A protein surface that mixes charged, polar and oily side chains poses a chemical problem: a binder must cover the oily parts while compensating the others for the water they lose. Here an antibody Fv faces that problem on a helix-turn-helix protein from Burkholderiales.

Target: MDNKNTATQQASARQLIADIKAATGLSEAQIAKRLGISQPTVNRIVNGQGDCKTSTWMAITVLHQQVCLRPAPGNH

Starting Fv: VH: QVQLVQSGAEVKKPGSSVKVSCKASGGTFSNSIIGWVRQAPGQGLEWMGVIIVTKGAADYPQRFQGRVTITADESTATAYMELRSLRSDDTAVYYCARTGDIFNIDDPVDYWGQGTLVTVSS VL: DIQMTQSPSSLSASVGDRVTITCRASDMDPDALNWYQHKPGEAPKLLIYSASSLQTGVPSRFSGSGSGTDFTLTINNLQPEDFATYYCQQRGLIRTSFGGGTKVEIK

Predicted starting complex, target first:
Amino acid sequence: MDNKNTATQQASARQLIADIKAATGLSEAQIAKRLGISQPTVNRIVNGQGDCKTSTWMAITVLHQQVCLRPAPGNH
Amino acid sequence: QVQLVQSGAEVKKPGSSVKVSCKASGGTFSNSIIGWVRQAPGQGLEWMGVIIVTKGAADYPQRFQGRVTITADESTATAYMELRSLRSDDTAVYYCARTGDIFNIDDPVDYWGQGTLVTVSS
Amino acid sequence: DIQMTQSPSSLSASVGDRVTITCRASDMDPDALNWYQHKPGEAPKLLIYSASSLQTGVPSRFSGSGSGTDFTLTINNLQPEDFATYYCQQRGLIRTSFGGGTKVEIK
Repeated sequence: MDNKNTATQQASARQLIADIKAATGLSEAQIAKRLGISQPTVNRIVNGQGDCKTSTWMAITVLHQQVCLRPAPGNH
Repeated sequence: QVQLVQSGAEVKKPGSSVKVSCKASGGTFSNSIIGWVRQAPGQGLEWMGVIIVTKGAADYPQRFQGRVTITADESTATAYMELRSLRSDDTAVYYCARTGDIFNIDDPVDYWGQGTLVTVSS
Repeated sequence: DIQMTQSPSSLSASVGDRVTITCRASDMDPDALNWYQHKPGEAPKLLIYSASSLQTGVPSRFSGSGSGTDFTLTINNLQPEDFATYYCQQRGLIRTSFGGGTKVEIK
């Protein structure tokens, strides 16, 4: 069963990918590979077109956390 | 040094439910991505789903949608997997595993619980 | 979802042998293709991550190779402790799938 996102989740997914691009310089193809989805799927999300599965949205969220929202280095 | 300790073995009747716990110690539970895997006798490893602890967000393969619920309680550092409408072919050893950390992309998983045998018999 | 086809399902080998196990992903070049060893009564143990990287503490007689959709686990100089079932795994950030397993048995 696929869990389709609301319009709010689609807008958030677009912004999260934009943040990832800004922080890393990765291409859409490189982001797609990290997320485990196709490059056309990333492109559709970036352009505000098409559905974003819950698993895709979750993956984008995790990648964003890992590259954009890292805590200070060290064991704390 | 993450350690995962699971609840004890259970014997269940068909049609009932089971809820297996997985208590984490060492490391930061809130940062964890916790997966559940089972192995029935004579069968391979089967992925049952995953939770991002800090988000409370879970996802499941299609074959388990509607029957499995994975949750986490940050205050007790414990993840749970509930499997409903049990059948005899749900007899298996159930494992939890820390499959990732939300801050470390390259953290290879090798923190597994000891396994919980669930036997479903009439 | 990526389907993982693993072969053979079982094999018989002797101590000292070289064994080769293959895994094919259905339609993606997985970055996180892992190999696990599983023995009865124990939790699965990670051997190889990212197709070819050896996990800390794993003997160098284990190696992984491959790219695209085709991947191989090789065990050189098979030891008594290597008789086990081996699984390939595609692990994404969220979704995971395992191959059907290969049981390596003593000849």

Every structure and effect below comes from a computed assessment of the interface, not from measurement. Residues are numbered sequentially along each chain, and the antibody's are marked heavy or light. Each variant is compared with the parent, the best design so far. The first parent has no reliably modelled binding position.

## Variant 1: light 94

Q: What does light I94F do in CDR-L3?

A: Predicted affinity decreases. Neither the branched side chain nor the aromatic ring yields a dependable pose, so contacts cannot explain why.

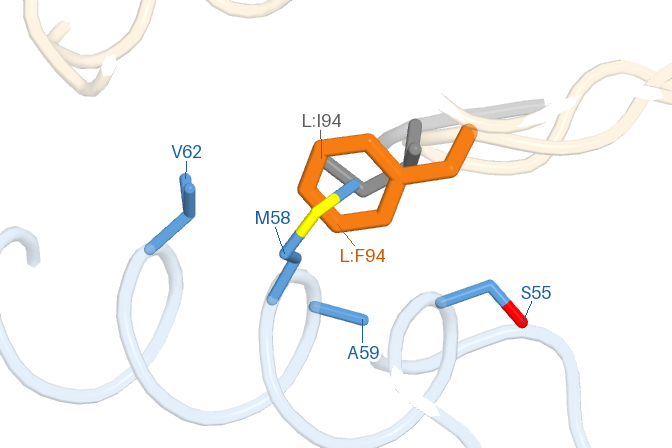
Light I94F near target S55, M58, A59 and V62, with the old side chain gray, the new one orange and target residues blue. Each close-up shows one of several predicted models, with close polar atoms joined by dashes; the text counts only contacts that most of the models share.

## Variant 2: heavy 103

Q: How does heavy F103L fare in CDR-H3?

A: It is expected to hurt. Leucine keeps the oiliness without the ring, and the docking stays uncertain.

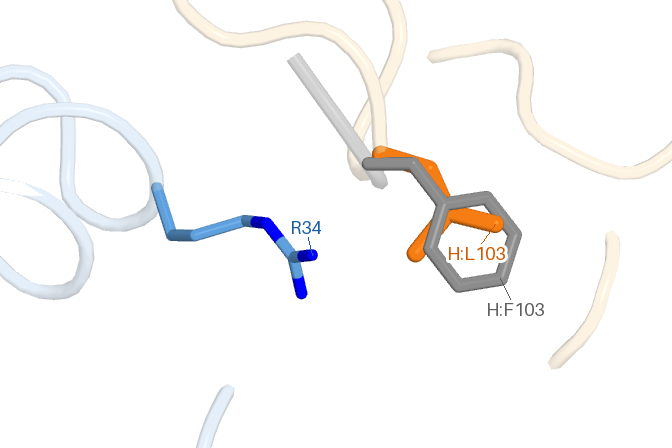
Heavy F103L near target R34, with the old binder overlaid on the new pose.

## Variant 3: heavy 58, light 93

Q: What about heavy A58Y with light L93R?

A: The pair is a predicted loss. It adds bulk to CDR-H2 and charge to CDR-L3, but no trustworthy complex emerges to interpret.

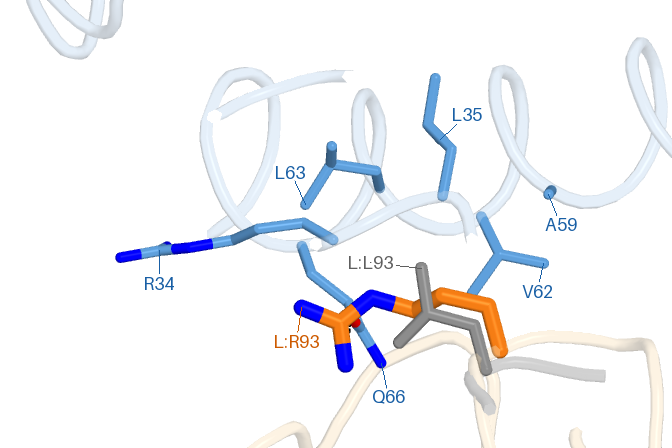
Light L93R near target R34, L35, V62 and L63.

## Variant 4: heavy 33

Q: What follows from heavy I33G in CDR-H1?

A: Removing the side chain is predicted to be damaging. With the placement still unresolved, the cause is unknown.

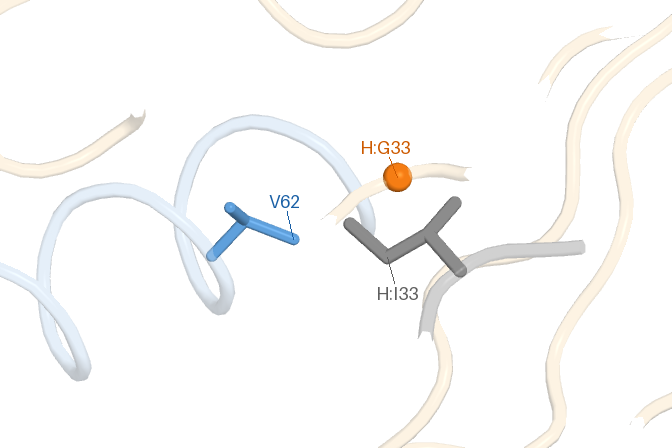
Heavy I33G near target V62.

## Variant 5: heavy 55 and 102

Q: How does heavy K55A/I102S compare?

A: The smaller residues are predicted to be tolerated. A pose appears, but heavy A55 makes no lasting contact and heavy S102 only grazes target Q66. The parent stays.

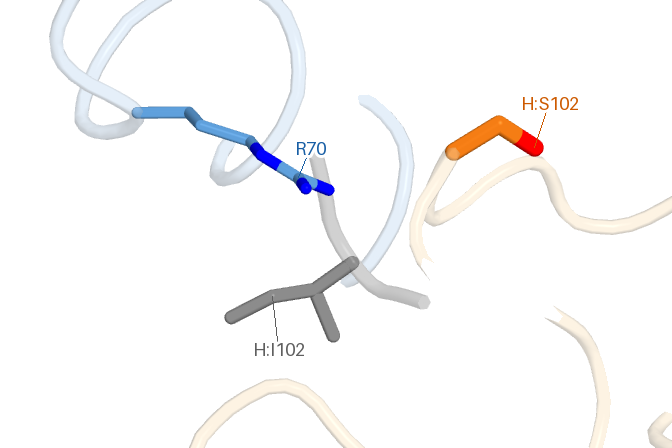
Heavy I102S near target R70, with the old binder overlaid on the new pose.

## Variant 6: heavy 103, light 32

Q: What happens with heavy F103Y and light A32L?

A: Predicted affinity increases, and this becomes the parent. The Fv now has a defined position, with heavy Y103 against target Q65 and P71, and light L32, in CDR-L1, against target G36. Both added packing surfaces may contribute.

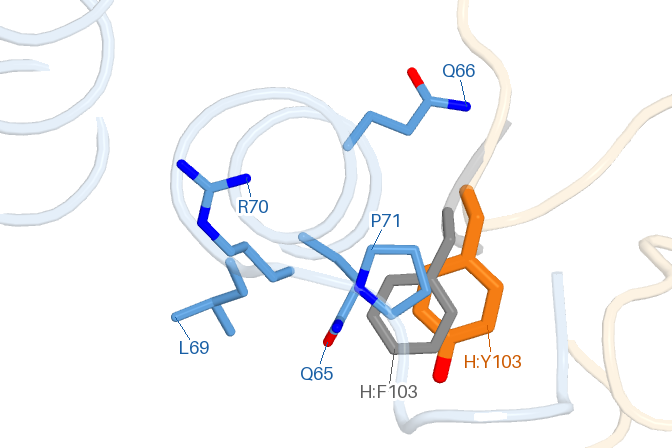
Heavy F103Y near target Q65, Q66 and P71.

## Variant 7: heavy 102, light 29

Q: Where does heavy I102H with light D29R lead?

A: To a predicted loss. In the parent, heavy I102 brushes target V62, Q65 and Q66, while light D29 rests on target K33. The variant loses its defined pose. Arginine beside that lysine may be repelled, though the histidine could also be responsible.

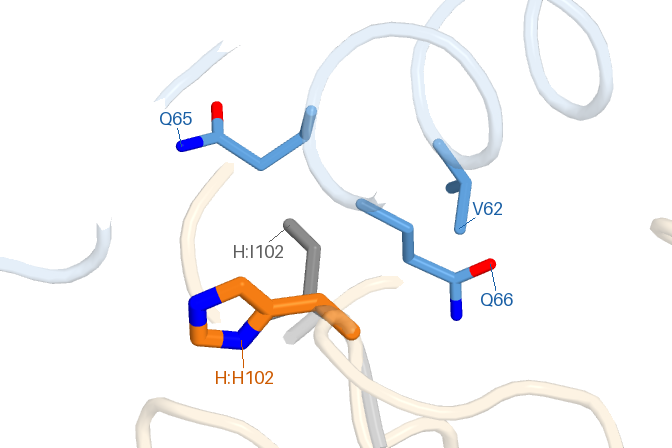
Heavy I102H near target V62, Q65 and Q66, with the variant overlaid on the earlier pose.

## Variant 8: heavy 103

Q: What does the reversal heavy Y103F do?

A: It is expected to hurt. The tyrosine lay against target Q65 and P71, and with phenylalanine the docking becomes uncertain. The hydroxyl appears to matter in this parent, although no hydrogen bond explains it.

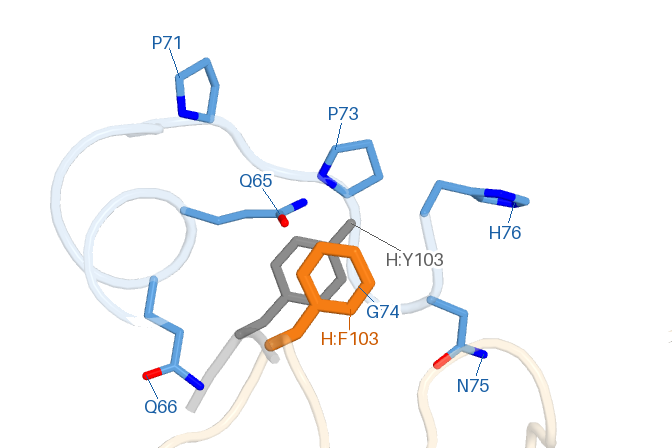
Heavy Y103F near target Q65, Q66 and P71.

## Variant 9: light 94

Q: What comes of light I94L?

A: A predicted gain, which is carried forward. Isoleucine packed against target S55, M58 and A59. Leucine keeps the A59 contact and forms a backbone-to-backbone hydrogen bond with target L35.

The Fv also shifts. Heavy D59 trades packing on target M58 for a salt bridge to target K53 and a hydrogen bond to target S55, while heavy K55 meets M58. Moving the side chain's branch point may favor this better-paired arrangement.

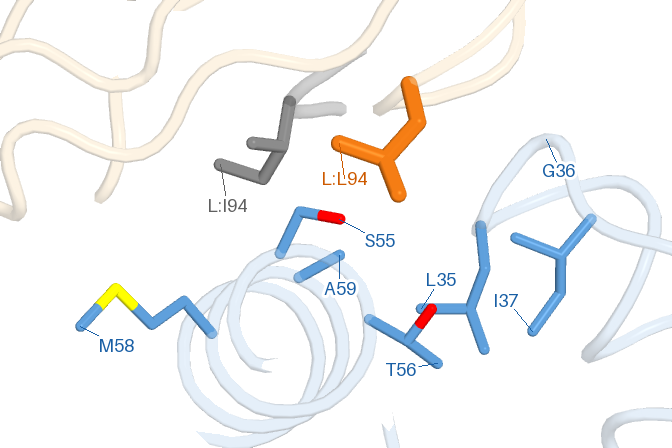
Light I94L near target L35, S55, M58 and A59.

## Variant 10: heavy 55, light 94

Q: How does heavy K55Y with light L94I perform?

A: Predicted affinity decreases sharply. In CDR-H2, heavy Y55 leaves the lysine's partner, target M58, to pack on target T61 and hydrogen-bond to target Q65. But the pose moves, light 94 loses its bond to target L35, and heavy D59 loses target K53 and S55. Those broken polar pairs plausibly outweigh the new one.

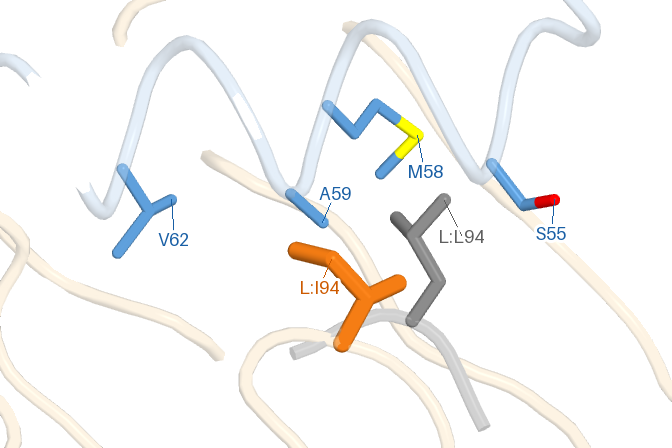
Light L94I near target S55, M58 and A59, with the old binder overlaid on the new pose.

## Variant 11: heavy 33, light 31

Q: What is the effect of heavy I33F with light D31W?

A: The two aromatics are predicted to be damaging. Heavy F33 presses on target V62, which isoleucine only skimmed. Light W31 lies against target K33 and R34 but cannot replace the aspartate's salt bridge to R34. The Fv shifts, also separating heavy D59 from target K53. Extra packing seems a poor trade for two charge pairs.

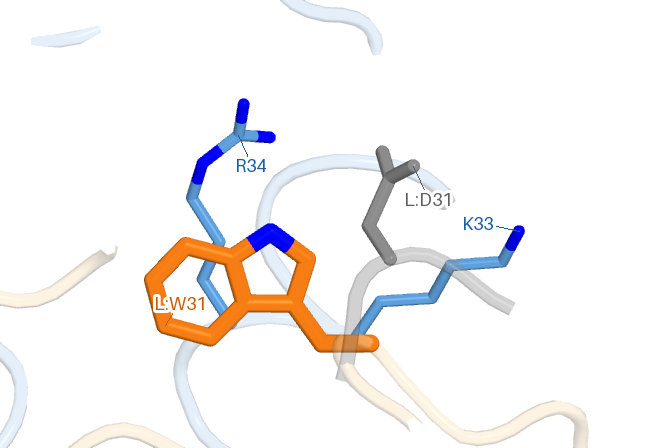
Light D31W near target K33 and R34, with the old binder overlaid on the new pose.

## Variant 12: light 29 and 92

Q: And light D29N/G92R?

A: The predicted loss is large, and no reliable pose remains. In the parent, light D29 forms a salt bridge with target R34, and light G92 lightly touches target K33 through G36. Removing an acid and adding a bulky base beside this positive patch could each be costly.

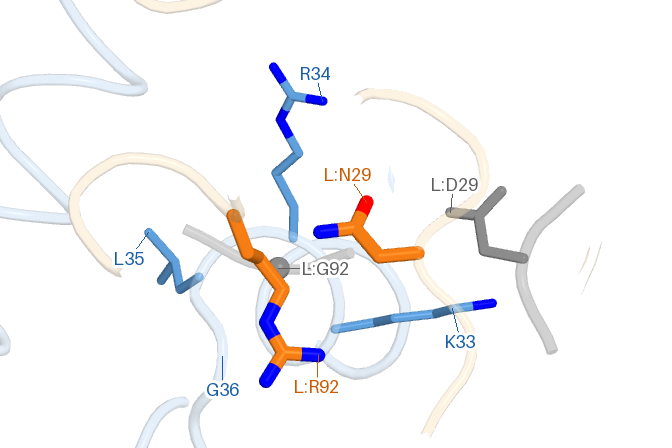
Light D29N/G92R near target K33, R34, L35 and G36.

## Variant 13: heavy 58, light 94

Q: What does heavy A58L do with light L94I?

A: Predicted affinity holds level, so the parent stays. Heavy 58 goes from grazing target S55 to packing on target M58. This time light I94 keeps both the bond to target L35 and the contact with target A59, suggesting that the loop's placement matters more than which isomer it carries.

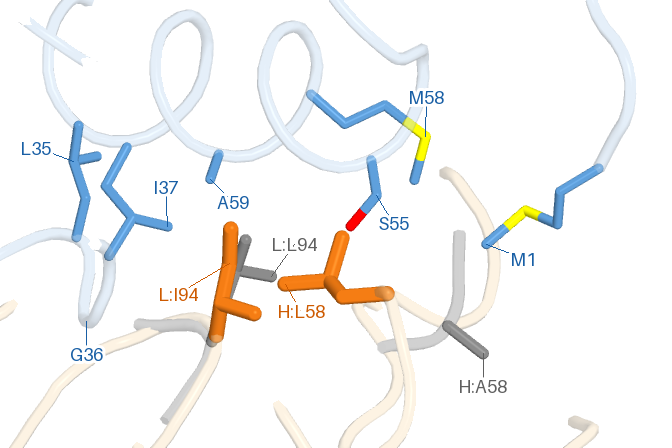
Light L94I and heavy A58L near target L35, S55, M58 and A59.

## Variant 14: heavy 55, light 93

Q: What results from heavy K55Y with light L93I?

A: Predicted affinity increases greatly, making this the parent. Heavy Y55 keeps the lysine's contact with target M58, adds target V62 and hydrogen-bonds to target Q65. Tyrosine suits such a spot, offering a ring to the oily residues and a hydroxyl to the amide.

Light I93 retains leucine's backbone bond to target R34 and its packing on target L35, V62 and L63. It adds a backbone bond to L35 and contact with target A59, while light D27 gains a backbone bond to target K33. Neither mutation is tested alone. Heavy Y55 also appeared in variant 10, so its value probably depends on CDR-L3.

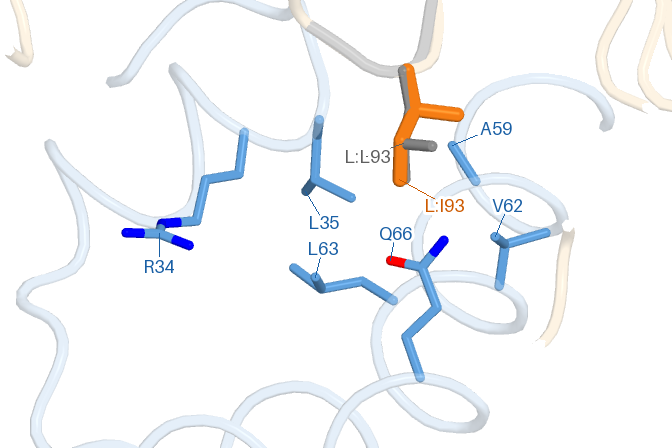
Light L93I near target R34, L35, A59, V62 and L63.

## Variant 15: heavy 55, light 32

Q: How does heavy Y55F with light L32R turn out?

A: It is expected to hurt badly. Heavy F55 keeps target V62 but loses M58 and the bond to Q65. Light L32 lay against target K33 and R34, whereas arginine finds no steady partner, perhaps through repulsion. The hydrogen bonds from heavy D59 and light D27 also disappear. Either mutation could be the cause.

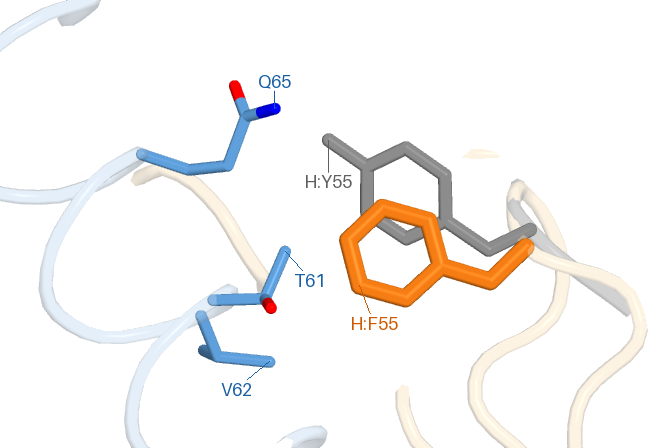
Heavy Y55F near target T61, V62 and Q65, with the old binder overlaid on the new pose.

## Variant 16: heavy 104 and 105

Q: What does heavy N104D/I105E do in CDR-H3?

A: The acids are predicted to be tolerated, and the parent stays. Heavy 104 still just skims target Q66. Heavy E105 keeps the packing on Q66 and adds a salt bridge to target R34, but light D27 loses its bond to target K33. The new pairing may merely offset that loss and the cost of shedding water.

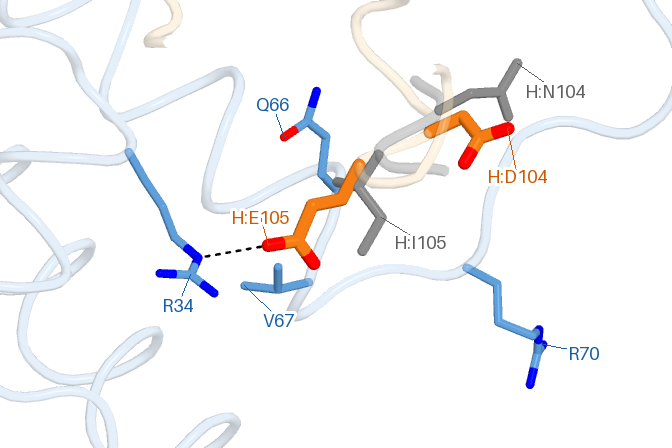
Heavy N104D/I105E near target R34, Q66 and R70.

## Variant 17: light 32 and 95

Q: What changes with light L32S/R95K?

A: Predicted affinity is about the same, so neither mutation is kept. Light S32 gives up packing on target K33 and R34. Light K95 still touches target G36, without arginine's close approach to the positive target K53. Light S26 takes over the backbone bond to K33 from light D27, and light I93 loses its bond to target L35. These changes may balance out.

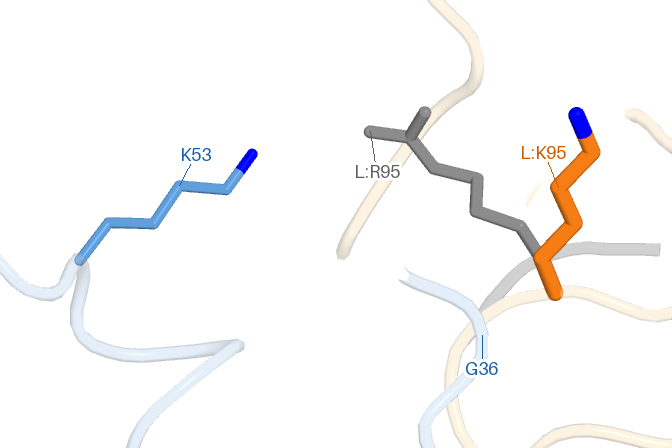
Light R95K near target G36 and K53.

## Variant 18: heavy 103

Q: What does heavy Y103F do in this parent?

A: The predicted effect is neutral, and tyrosine stays. Both rings pack on target Q65. Unlike in variant 8, the hydroxyl looks dispensable, perhaps because other contacts now secure the pose.

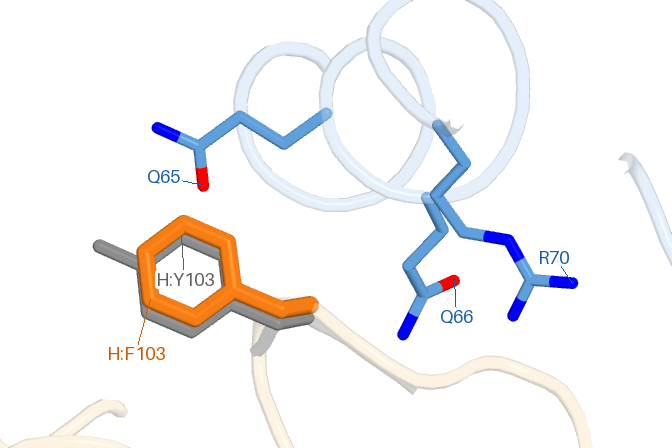
Heavy Y103F near target Q65, Q66 and R70.

## What the target wants

The best design is variant 14, carrying heavy K55Y/F103Y and light A32L/L93I/I94L. Its interface is confidently modelled, and its predicted affinity is far above the starting design's.

Final Fv: VH: QVQLVQSGAEVKKPGSSVKVSCKASGGTFSNSIIGWVRQAPGQGLEWMGVIIVTYGAADYPQRFQGRVTITADESTATAYMELRSLRSDDTAVYYCARTGDIYNIDDPVDYWGQGTLVTVSS VL: DIQMTQSPSSLSASVGDRVTITCRASDMDPDLLNWYQHKPGEAPKLLIYSASSLQTGVPSRFSGSGSGTDFTLTINNLQPEDFATYYCQQRGILRTSFGGGTKVEIK

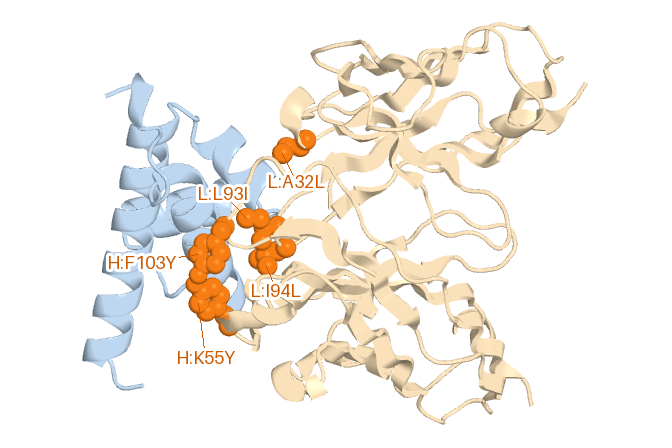
The final complex, with the target pale blue, the binder pale orange and side chains that differ from the start as orange spheres.

The predictions favor aliphatic side chains at light 93 and 94, with their backbone bonded to target R34 and L35. Light I93 covers target L35, A59, V62 and L63. Heavy I52, A57 and I102 extend the oily contact over target M58 and V62. Tyrosine at heavy 55 links that patch to target Q65, and an aromatic ring at heavy 103 also rests on Q65.

Around this core, they favor acids facing the target's bases: heavy D59 at K53, and light D29 and D31 near K33 and R34. An extra salt bridge from heavy 105 brings no predicted benefit.

They disfavor arginine at light 29, 32, 92 and 93, though each was tried alongside another mutation. They also disfavor added packing that comes at the expense of the CDR-L3 backbone bonds or the existing charge pairs.